Substitutions in a minibinder against a bacterial putative pre-16S rRNA nuclease

Target, putative pre-16S rRNA nuclease: MQPVPRILGLDVGTRTIGVAVSDPMGWFARGVTTVQRHSWKADLAQLKAILTQYEVAQLVVGLPLGSNGEMTEQARYSRGAAERIIKEFPHLQLSYIDESYSTESAKASLRATGMKRRKQKALIDQQAAVHILQDFLDQEQRRQEAQNREANRQLLANNNTTN

Starting minibinder: DLKREMKEIFRFLFQMRDIFLDQFRKIVEKYKGSPAGKKLDKAYKKIKKQLDKKLDELYELMAEIMDLYERRRRRRRRRRRRR

Co-folded model of the target and the binder:
């Protein structure tokens, strides 16, 4: 299995931007930093340094949707920030994650490891950007597994359909 | 399967990383504002940077190992199907 392009996860707030990055295998997210916001010029310069350091190809931004999936004011804010970032770095692929579902998926995955409740609490207290990116990575893993199963079925079907 | 088992090992390493760094950060915060606190903060940043660099190197090494395993598995399957 070869390394995959790195993915940066962002939790964009009004005062801070939480930043996480994927590992080279695309399995797990980890925290990088929290950008203290001052101006778009300063914020983008800090993001550029991180994007360059990890050779990031994809940006994942959390959308804090409402409990019924509706677009909240905070979600519109996050989307606008993501669009501003992509305008500066147009080579990045942009994806969004609904934060309400991603948080619960991350908690379920941590419970499945059998970790003690105390250690689970410490991981749950991590930056929102880690949870956002981890949910995206989990979704991508499920998508890739489904594609692999379909490719295997096509291979077997082709072998069985020899005229 | 090998991929799932390796992923579980790295899941455990990441959990240990997070717990270790969280405990270290709590110590740095406890001594904030003292000369010891300044040294601890500097050490935390260095340790985090080196730990994350080493973890990335371990992931890359594991990717190479898994690629070799996948190549052997494919060659064995082709030999069984050849007459």
């Amino acid at each position: 299995m070869q390394p995959v392009p790195r993915i940066l996860g962002l939790d964009v707030g009004t005062r801070t931007i939480g930043v996480a990055v994927s590992d080279p295998m695309g399995w797990f997210a980890r925290g990088v930093t929290t950008v203290q916001r001052h101006s778009w010029k300063a914020d983008l310069a800090q993001l550029k340094a991180i994007l360059t350091q990890y050779e990031v190809a994809q940006l994942v931004v959390g959308l804090p949707l409402g409990s019924n999936g509706e677009m909240t004011e905070q979600a519109r804010y996050s989307r606008g920030a993501a669009e501003r970032i992509i305008k500066e770095f147009p080579h990045l692929q942009l994806s969004y994650i609904d934060e309400s579902y991603s948080t619960e998926s991350a908690k379920a995955s941590l419970r499945a490891t059998g970790m003690k409740r105390r250690k689970q609490k410490a991981l749950i207290d991590q930056q929102a950007a880690v949870h956002i990116l981890q949910d995206f990575l989990d979704q991508e893993q499920r998508r890739q597994e489904a594609q692999n199963r379909e490719a295997n079925r096509q291979l077997l079907a082709n072998n069985n359909t020899t005229n | 399967d090998l991929k799932r088992e390796m992923k579980e090992i790295f899941r455990f390493l990441f959990q240990m990383r997070d717990i270790f760094l969280d405990q270290f950060r709590k110590i740095v915060e406890k001594y904030k504002g003292s000369p010891a606190g300044k040294k601890l903060d500097k050490a935390y940043k260095k340790i985090k940077k080196q730990l994350d660099k080493k973890l990335d190197e371990l992931y890359e090494l594991m990717a190479e190992i898994m690629d070799l395993y996948e190549r052997r598995r494919r060659r064995r399957r082709r030999r069984r199907r050849r007459r």

All structures and changes in binding described here were computed, and none was measured.

1. The first binder mutant changed aspartate 22 to methionine, lysine 48 to tryptophan, aspartate 52 to tryptophan and aspartate 56 to glutamate. It ranked worse than the starting design and could not be placed reliably on the target. Originally, Lys48 hydrogen-bonded to the backbone of target Gly31 and Val32, Asp52 formed a salt bridge with target Arg30, and Asp56 bridged to target Arg6 and Arg30. Putting bulky rings into this polar network may have caused the decline.

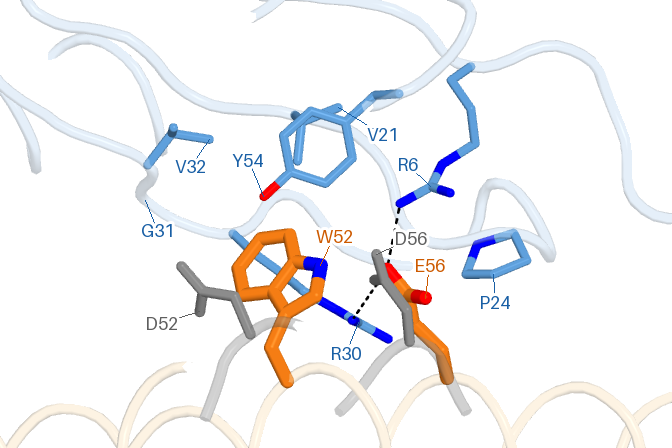
Aspartate 56 to glutamate and aspartate 52 to tryptophan, with old side chains gray, new ones orange and target residues, including Arg6 and Arg30, blue. The close-ups each come from a single predicted structure, whose polar contacts are dashed; a bond that most other predictions lack is treated as absent in the text.

2. With aspartate 22 to isoleucine, alanine 63 to aspartate and aspartate 67 to tyrosine, the modelled interface deteriorated relative to the start. Ala63 had rested against target Pro3 and Met25, while Asp67 only grazed target Met1 and Asp22 had no lasting contact. The mutant's placement was uncertain, but a charge beside that nonpolar patch was a plausible liability.

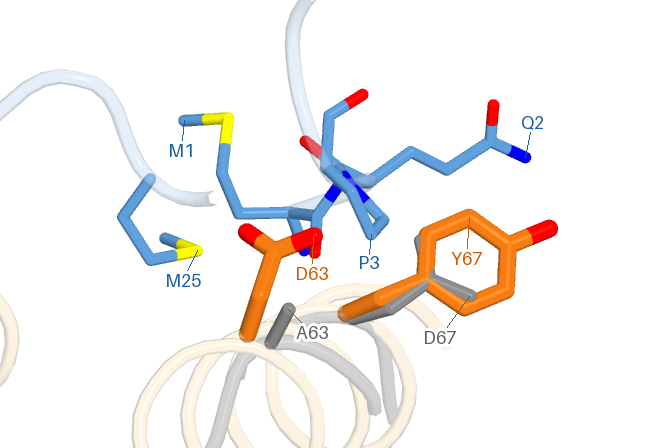
Alanine 63 to aspartate and aspartate 67 to tyrosine, overlaid on the earlier pose near target Met1, Pro3 and Met25.

3. Changing isoleucine 19 to alanine, arginine 25 to glutamine and alanine 63 to isoleucine gave a mutant that ranked far better and became the running best. Of these positions, only 63 steadily touched the target, where isoleucine offered Pro3 and Met25 more nonpolar surface. The binder also shifted: its Lys3 reached target Trp27 and its Met62 reached target Met25 and Trp27, while its Phe14 left target Ala29 and its Glu60 left target Pro24. The gain could not be assigned to one substitution.

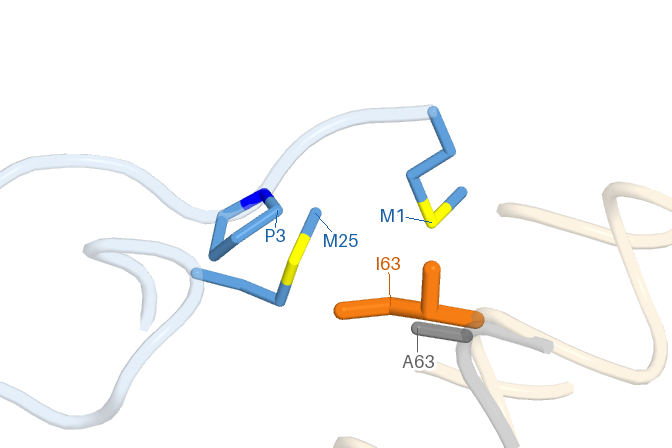
Alanine 63 to isoleucine near target Pro3 and Met25, with the old binder overlaid on the new pose.

4. Lysine 7 to arginine, alone, was computed to be strongly unfavorable against the running best. Lys7 had lain against target Trp27 and Phe28 and hydrogen-bonded to target Gln141. Arginine keeps the charge but has a broader, flatter tip. No dependable complex emerged to show why that mattered in this sequence.

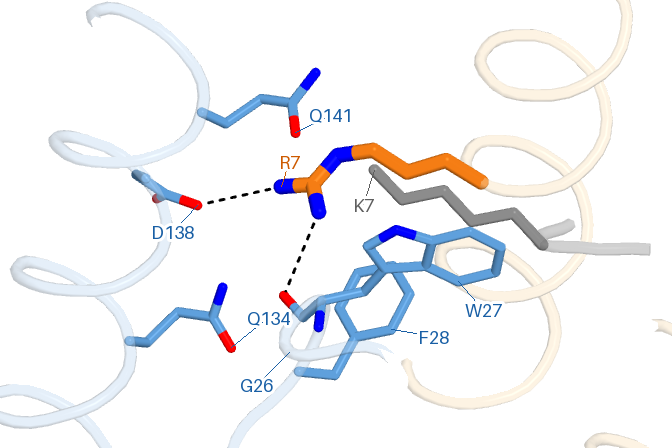
Lysine 7 to arginine beside target Trp27, Phe28 and Gln141.

5. A mutant combining methionine 6 to tyrosine, lysine 7 to arginine, lysine 48 to tryptophan and methionine 62 to alanine ranked far worse. Its binding mode was unresolved. Alanine probably could not replace Met62 against target Met25 and Trp27, and the hydrogen bond from binder Lys48 to target Val32 was at risk. However, Arg7 alone had already produced a large loss.

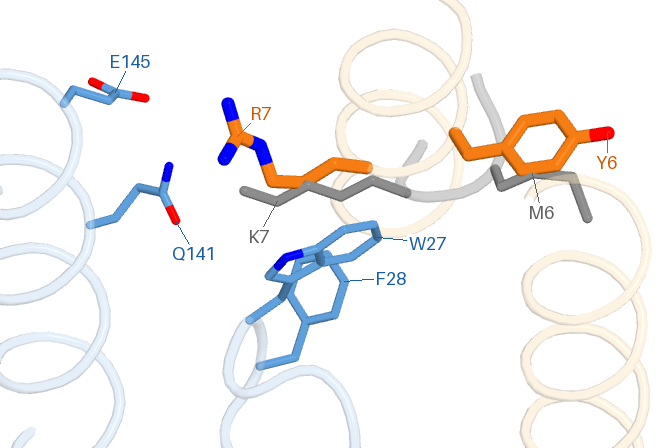
Lysine 7 to arginine and methionine 6 to tyrosine near target Trp27, Phe28 and Gln141.

6. Aspartate 41 to glutamate made the design far less likely to bind, by the model. Asp41 had no persistent target contact, and glutamate adds just a methylene group, yet the mutant lacked a reliable placement. The contacts did not explain this result.

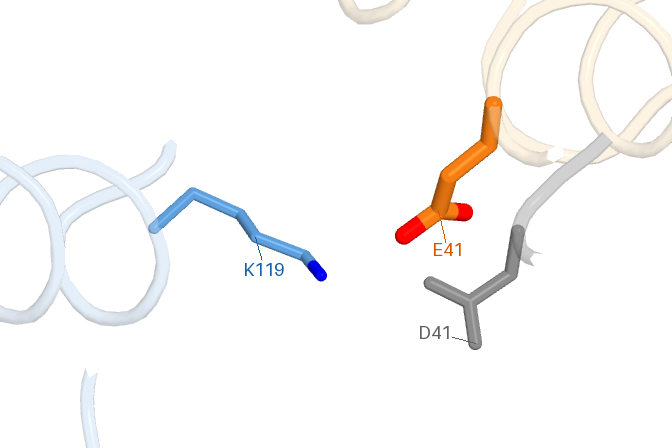
Aspartate 41 to glutamate, shown with target Lys119.

7. After phenylalanine 10 to methionine, lysine 26 to arginine and aspartate 56 to serine, the modelled interface deteriorated sharply and its geometry became uncertain. Phe10 had leaned on target Trp27, and Lys26 had no regular partner. Short, neutral serine cannot reproduce the salt bridges from Asp56 to target Arg6 and Arg30, which probably contributed.

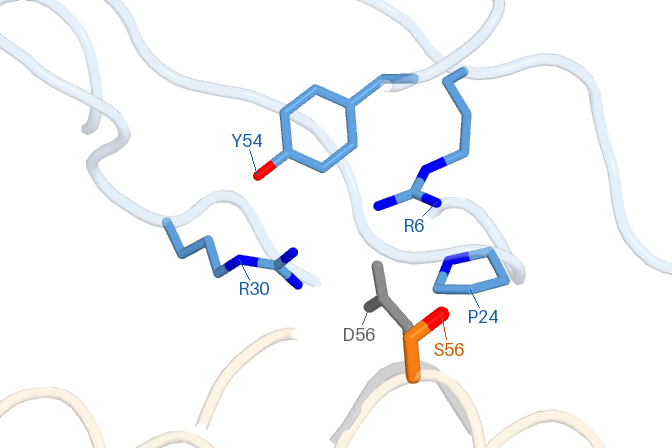
Aspartate 56 to serine, overlaid on the earlier pose near target Arg6, Pro24 and Arg30.

8. The single substitution phenylalanine 14 to methionine ranked far better and was carried into the running best. Met14 kept the ring's contacts with target Phe28 and Arg30, while binder Glu60 and Ile63 gained contact with target Pro24. A slimmer, flexible side chain on the first helix may have let the second helix settle more snugly.

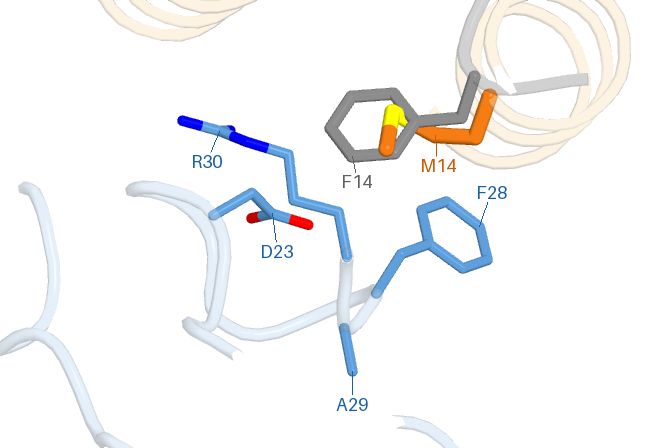
Phenylalanine 14 to methionine beside target Phe28, Ala29 and Arg30.

9. Phenylalanine 10 to tyrosine, aspartate 52 to tyrosine, isoleucine 63 to phenylalanine and glutamate 70 to serine were together computed to be highly unfavorable. No trustworthy arrangement was found. Tyr52 removed a charge that had paired with target Arg30, and Phe63 may have crowded target Pro3 and Met25. The hydrogen bond from binder Glu70 to the backbone of target Met1 may also have been lost.

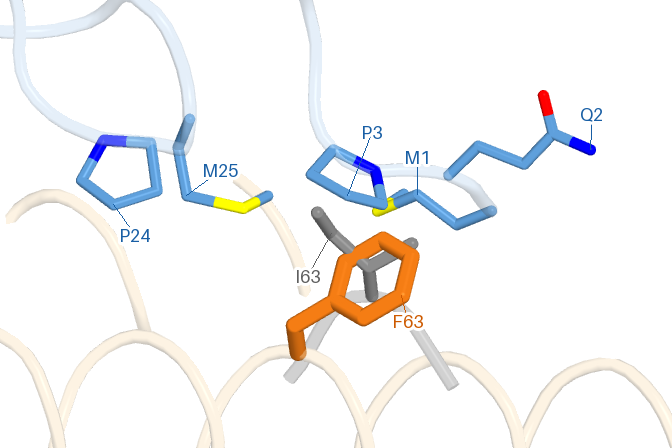
Isoleucine 63 to phenylalanine near target Pro3, Pro24 and Met25.

10. The mutant with lysine 7 to valine, arginine 17 to leucine, aspartate 52 to tryptophan and aspartate 67 to leucine ranked far worse. Arg17 and Asp67 had hydrogen-bonded to the target backbone at Gly31 and Met1, respectively, and Asp52 had paired with target Arg30. Hydrophobic replacements presumably forfeited these interactions, though the complex was too uncertain to confirm it.

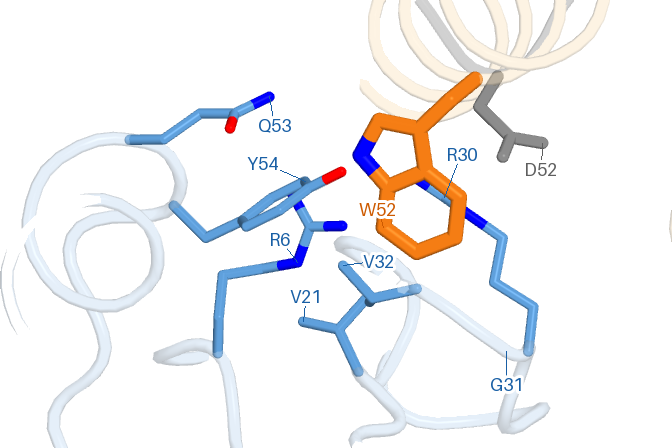
Aspartate 52 to tryptophan, overlaid on the earlier pose near target Arg6, Arg30 and Tyr54.

11. By the model, binding became far less likely with lysine 32 to glutamine, aspartate 52 to tyrosine, tyrosine 59 to asparagine and aspartate 67 to tyrosine. The mutant had no well-defined position. Tyr59 had spanned target Asp23, Pro24, Met25 and Trp27, a surface probably too broad for asparagine. The acid at binder position 52 was also gone again, so the cause remained ambiguous.

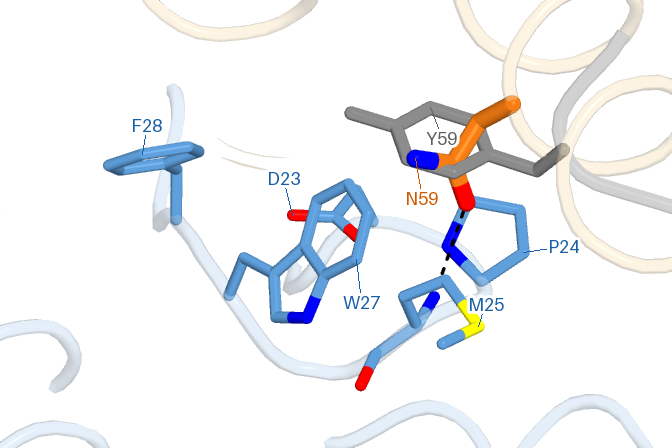
Tyrosine 59 to asparagine beside target Asp23, Pro24, Met25 and Trp27.

12. With lysine 3 to valine, tyrosine 44 to arginine, glutamate 60 to leucine and methionine 66 to leucine, the modelled interface improved, and all four entered the running best. Leu60 touched target Pro3 as well as Pro24, suggesting that a nonpolar side chain suited these prolines, although it was not tested alone. Leu66 kept contact with target Met1, Val3 merely brushed target Met1 and Trp27 where lysine had packed, and position 44 remained without a steady partner.

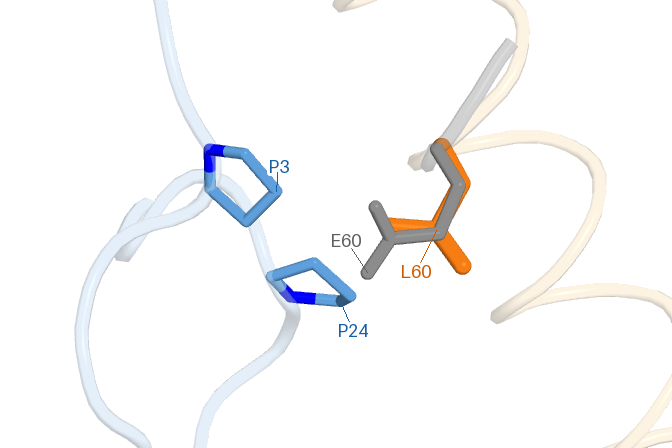
Glutamate 60 to leucine next to target Pro3 and Pro24.

13. Lysine 7 to arginine, isoleucine 63 to alanine, glutamate 64 to lysine and aspartate 67 to glutamate left the ranking about level and were not kept. Arg7 stayed against target Trp27 and Phe28 without the hydrogen bond to target Gln141. Ala63 retained only target Pro3 and Met25, and Glu67 preserved the backbone bond to target Met1. Beside mutants 3 and 4, this suggested that the effects at binder positions 7 and 63 depended on the surrounding sequence.

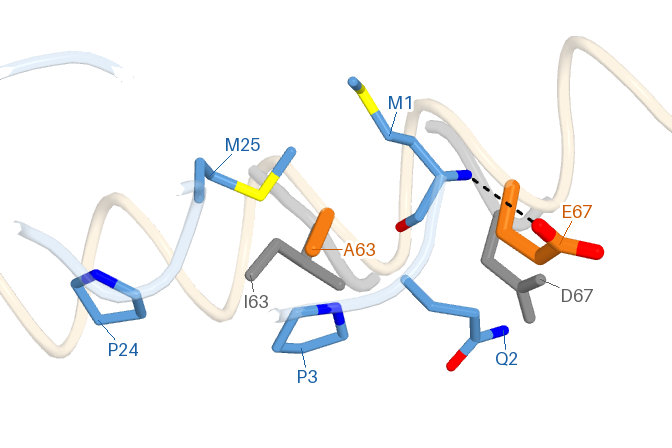
Isoleucine 63 to alanine and aspartate 67 to glutamate near target Met1, Pro3 and Met25.

14. Methionine 6 to isoleucine, valine 28 to isoleucine and tyrosine 59 to phenylalanine were computed to be roughly neutral, so the running best stood. Lacking the hydroxyl, Phe59 lost the hydrogen bond to target Asp23, and it touched target Phe28 instead of Trp27. Binder Ile6 and Met62 settled against target Trp27 and Met25, respectively, perhaps compensating.

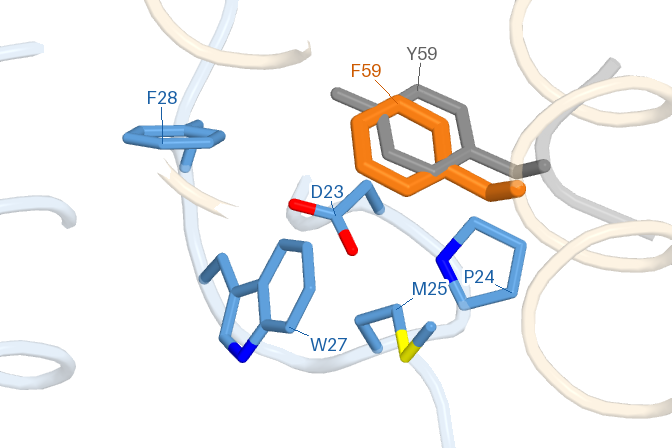
Tyrosine 59 to phenylalanine among target Asp23, Met25, Trp27 and Phe28.

15. Combining phenylalanine 10 to tyrosine, arginine 17 to tyrosine, leucine 66 to glycine and glutamate 70 to arginine ranked far worse. Tyr10 added contacts with target Asp23 and Phe28, and Tyr17 removed a like charge near target Arg30. However, binder positions 17 and 48 lost their hydrogen bonds to the backbone of target Gly31 and Val32, and positions 66 and 70 largely released target Met1. These losses apparently outweighed the gains.

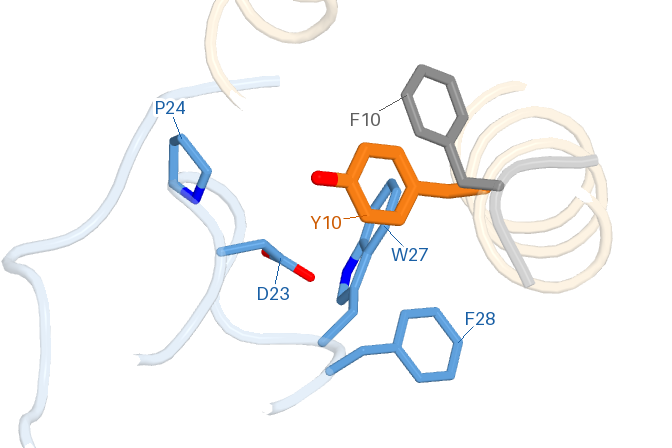
Phenylalanine 10 to tyrosine beside target Asp23, Trp27 and Phe28.

The best design overall was mutant 12, which included the substitutions of mutants 3 and 8 and ranked far better than the start: DLVREMKEIFRFLMQMRDAFLDQFQKIVEKYKGSPAGKKLDKARKKIKKQLDKKLDELYLLMIEILDLYERRRRRRRRRRRRR

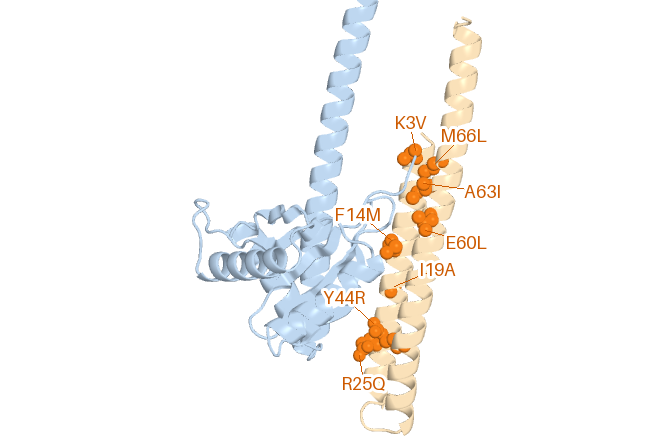
The final complex, with the target pale blue, the binder pale orange and side chains that differ from the start as orange spheres.

The predictions favored a binder that covered the target's hydrophobic loops. On the binder's first helix, Lys7, Phe10 and Arg11 laid long or aromatic side chains across target Trp27 and Phe28, and flexible Met14 gave the only gain traced to a single substitution. On the second helix, the favored pattern was an aromatic ring at 59 and aliphatic side chains at 60, 63 and 66, facing target Met1, Pro3, Pro24 and Met25.

The predictions also favored keeping the polar contacts: binder Asp52 and Asp56 opposite the target's Arg30 and Arg6, and hydrogen-bond donors at binder 17 and 48 for the target strand at Gly31 and Val32. Changes to avoid, though seen only in combinations, included aromatics at 17, 48 or 52, asparagine at 59, aspartate or phenylalanine at 63, and glycine at 66. Even conservative substitutions at 7 and 41 could be costly in the model, so they would need checking in each new sequence.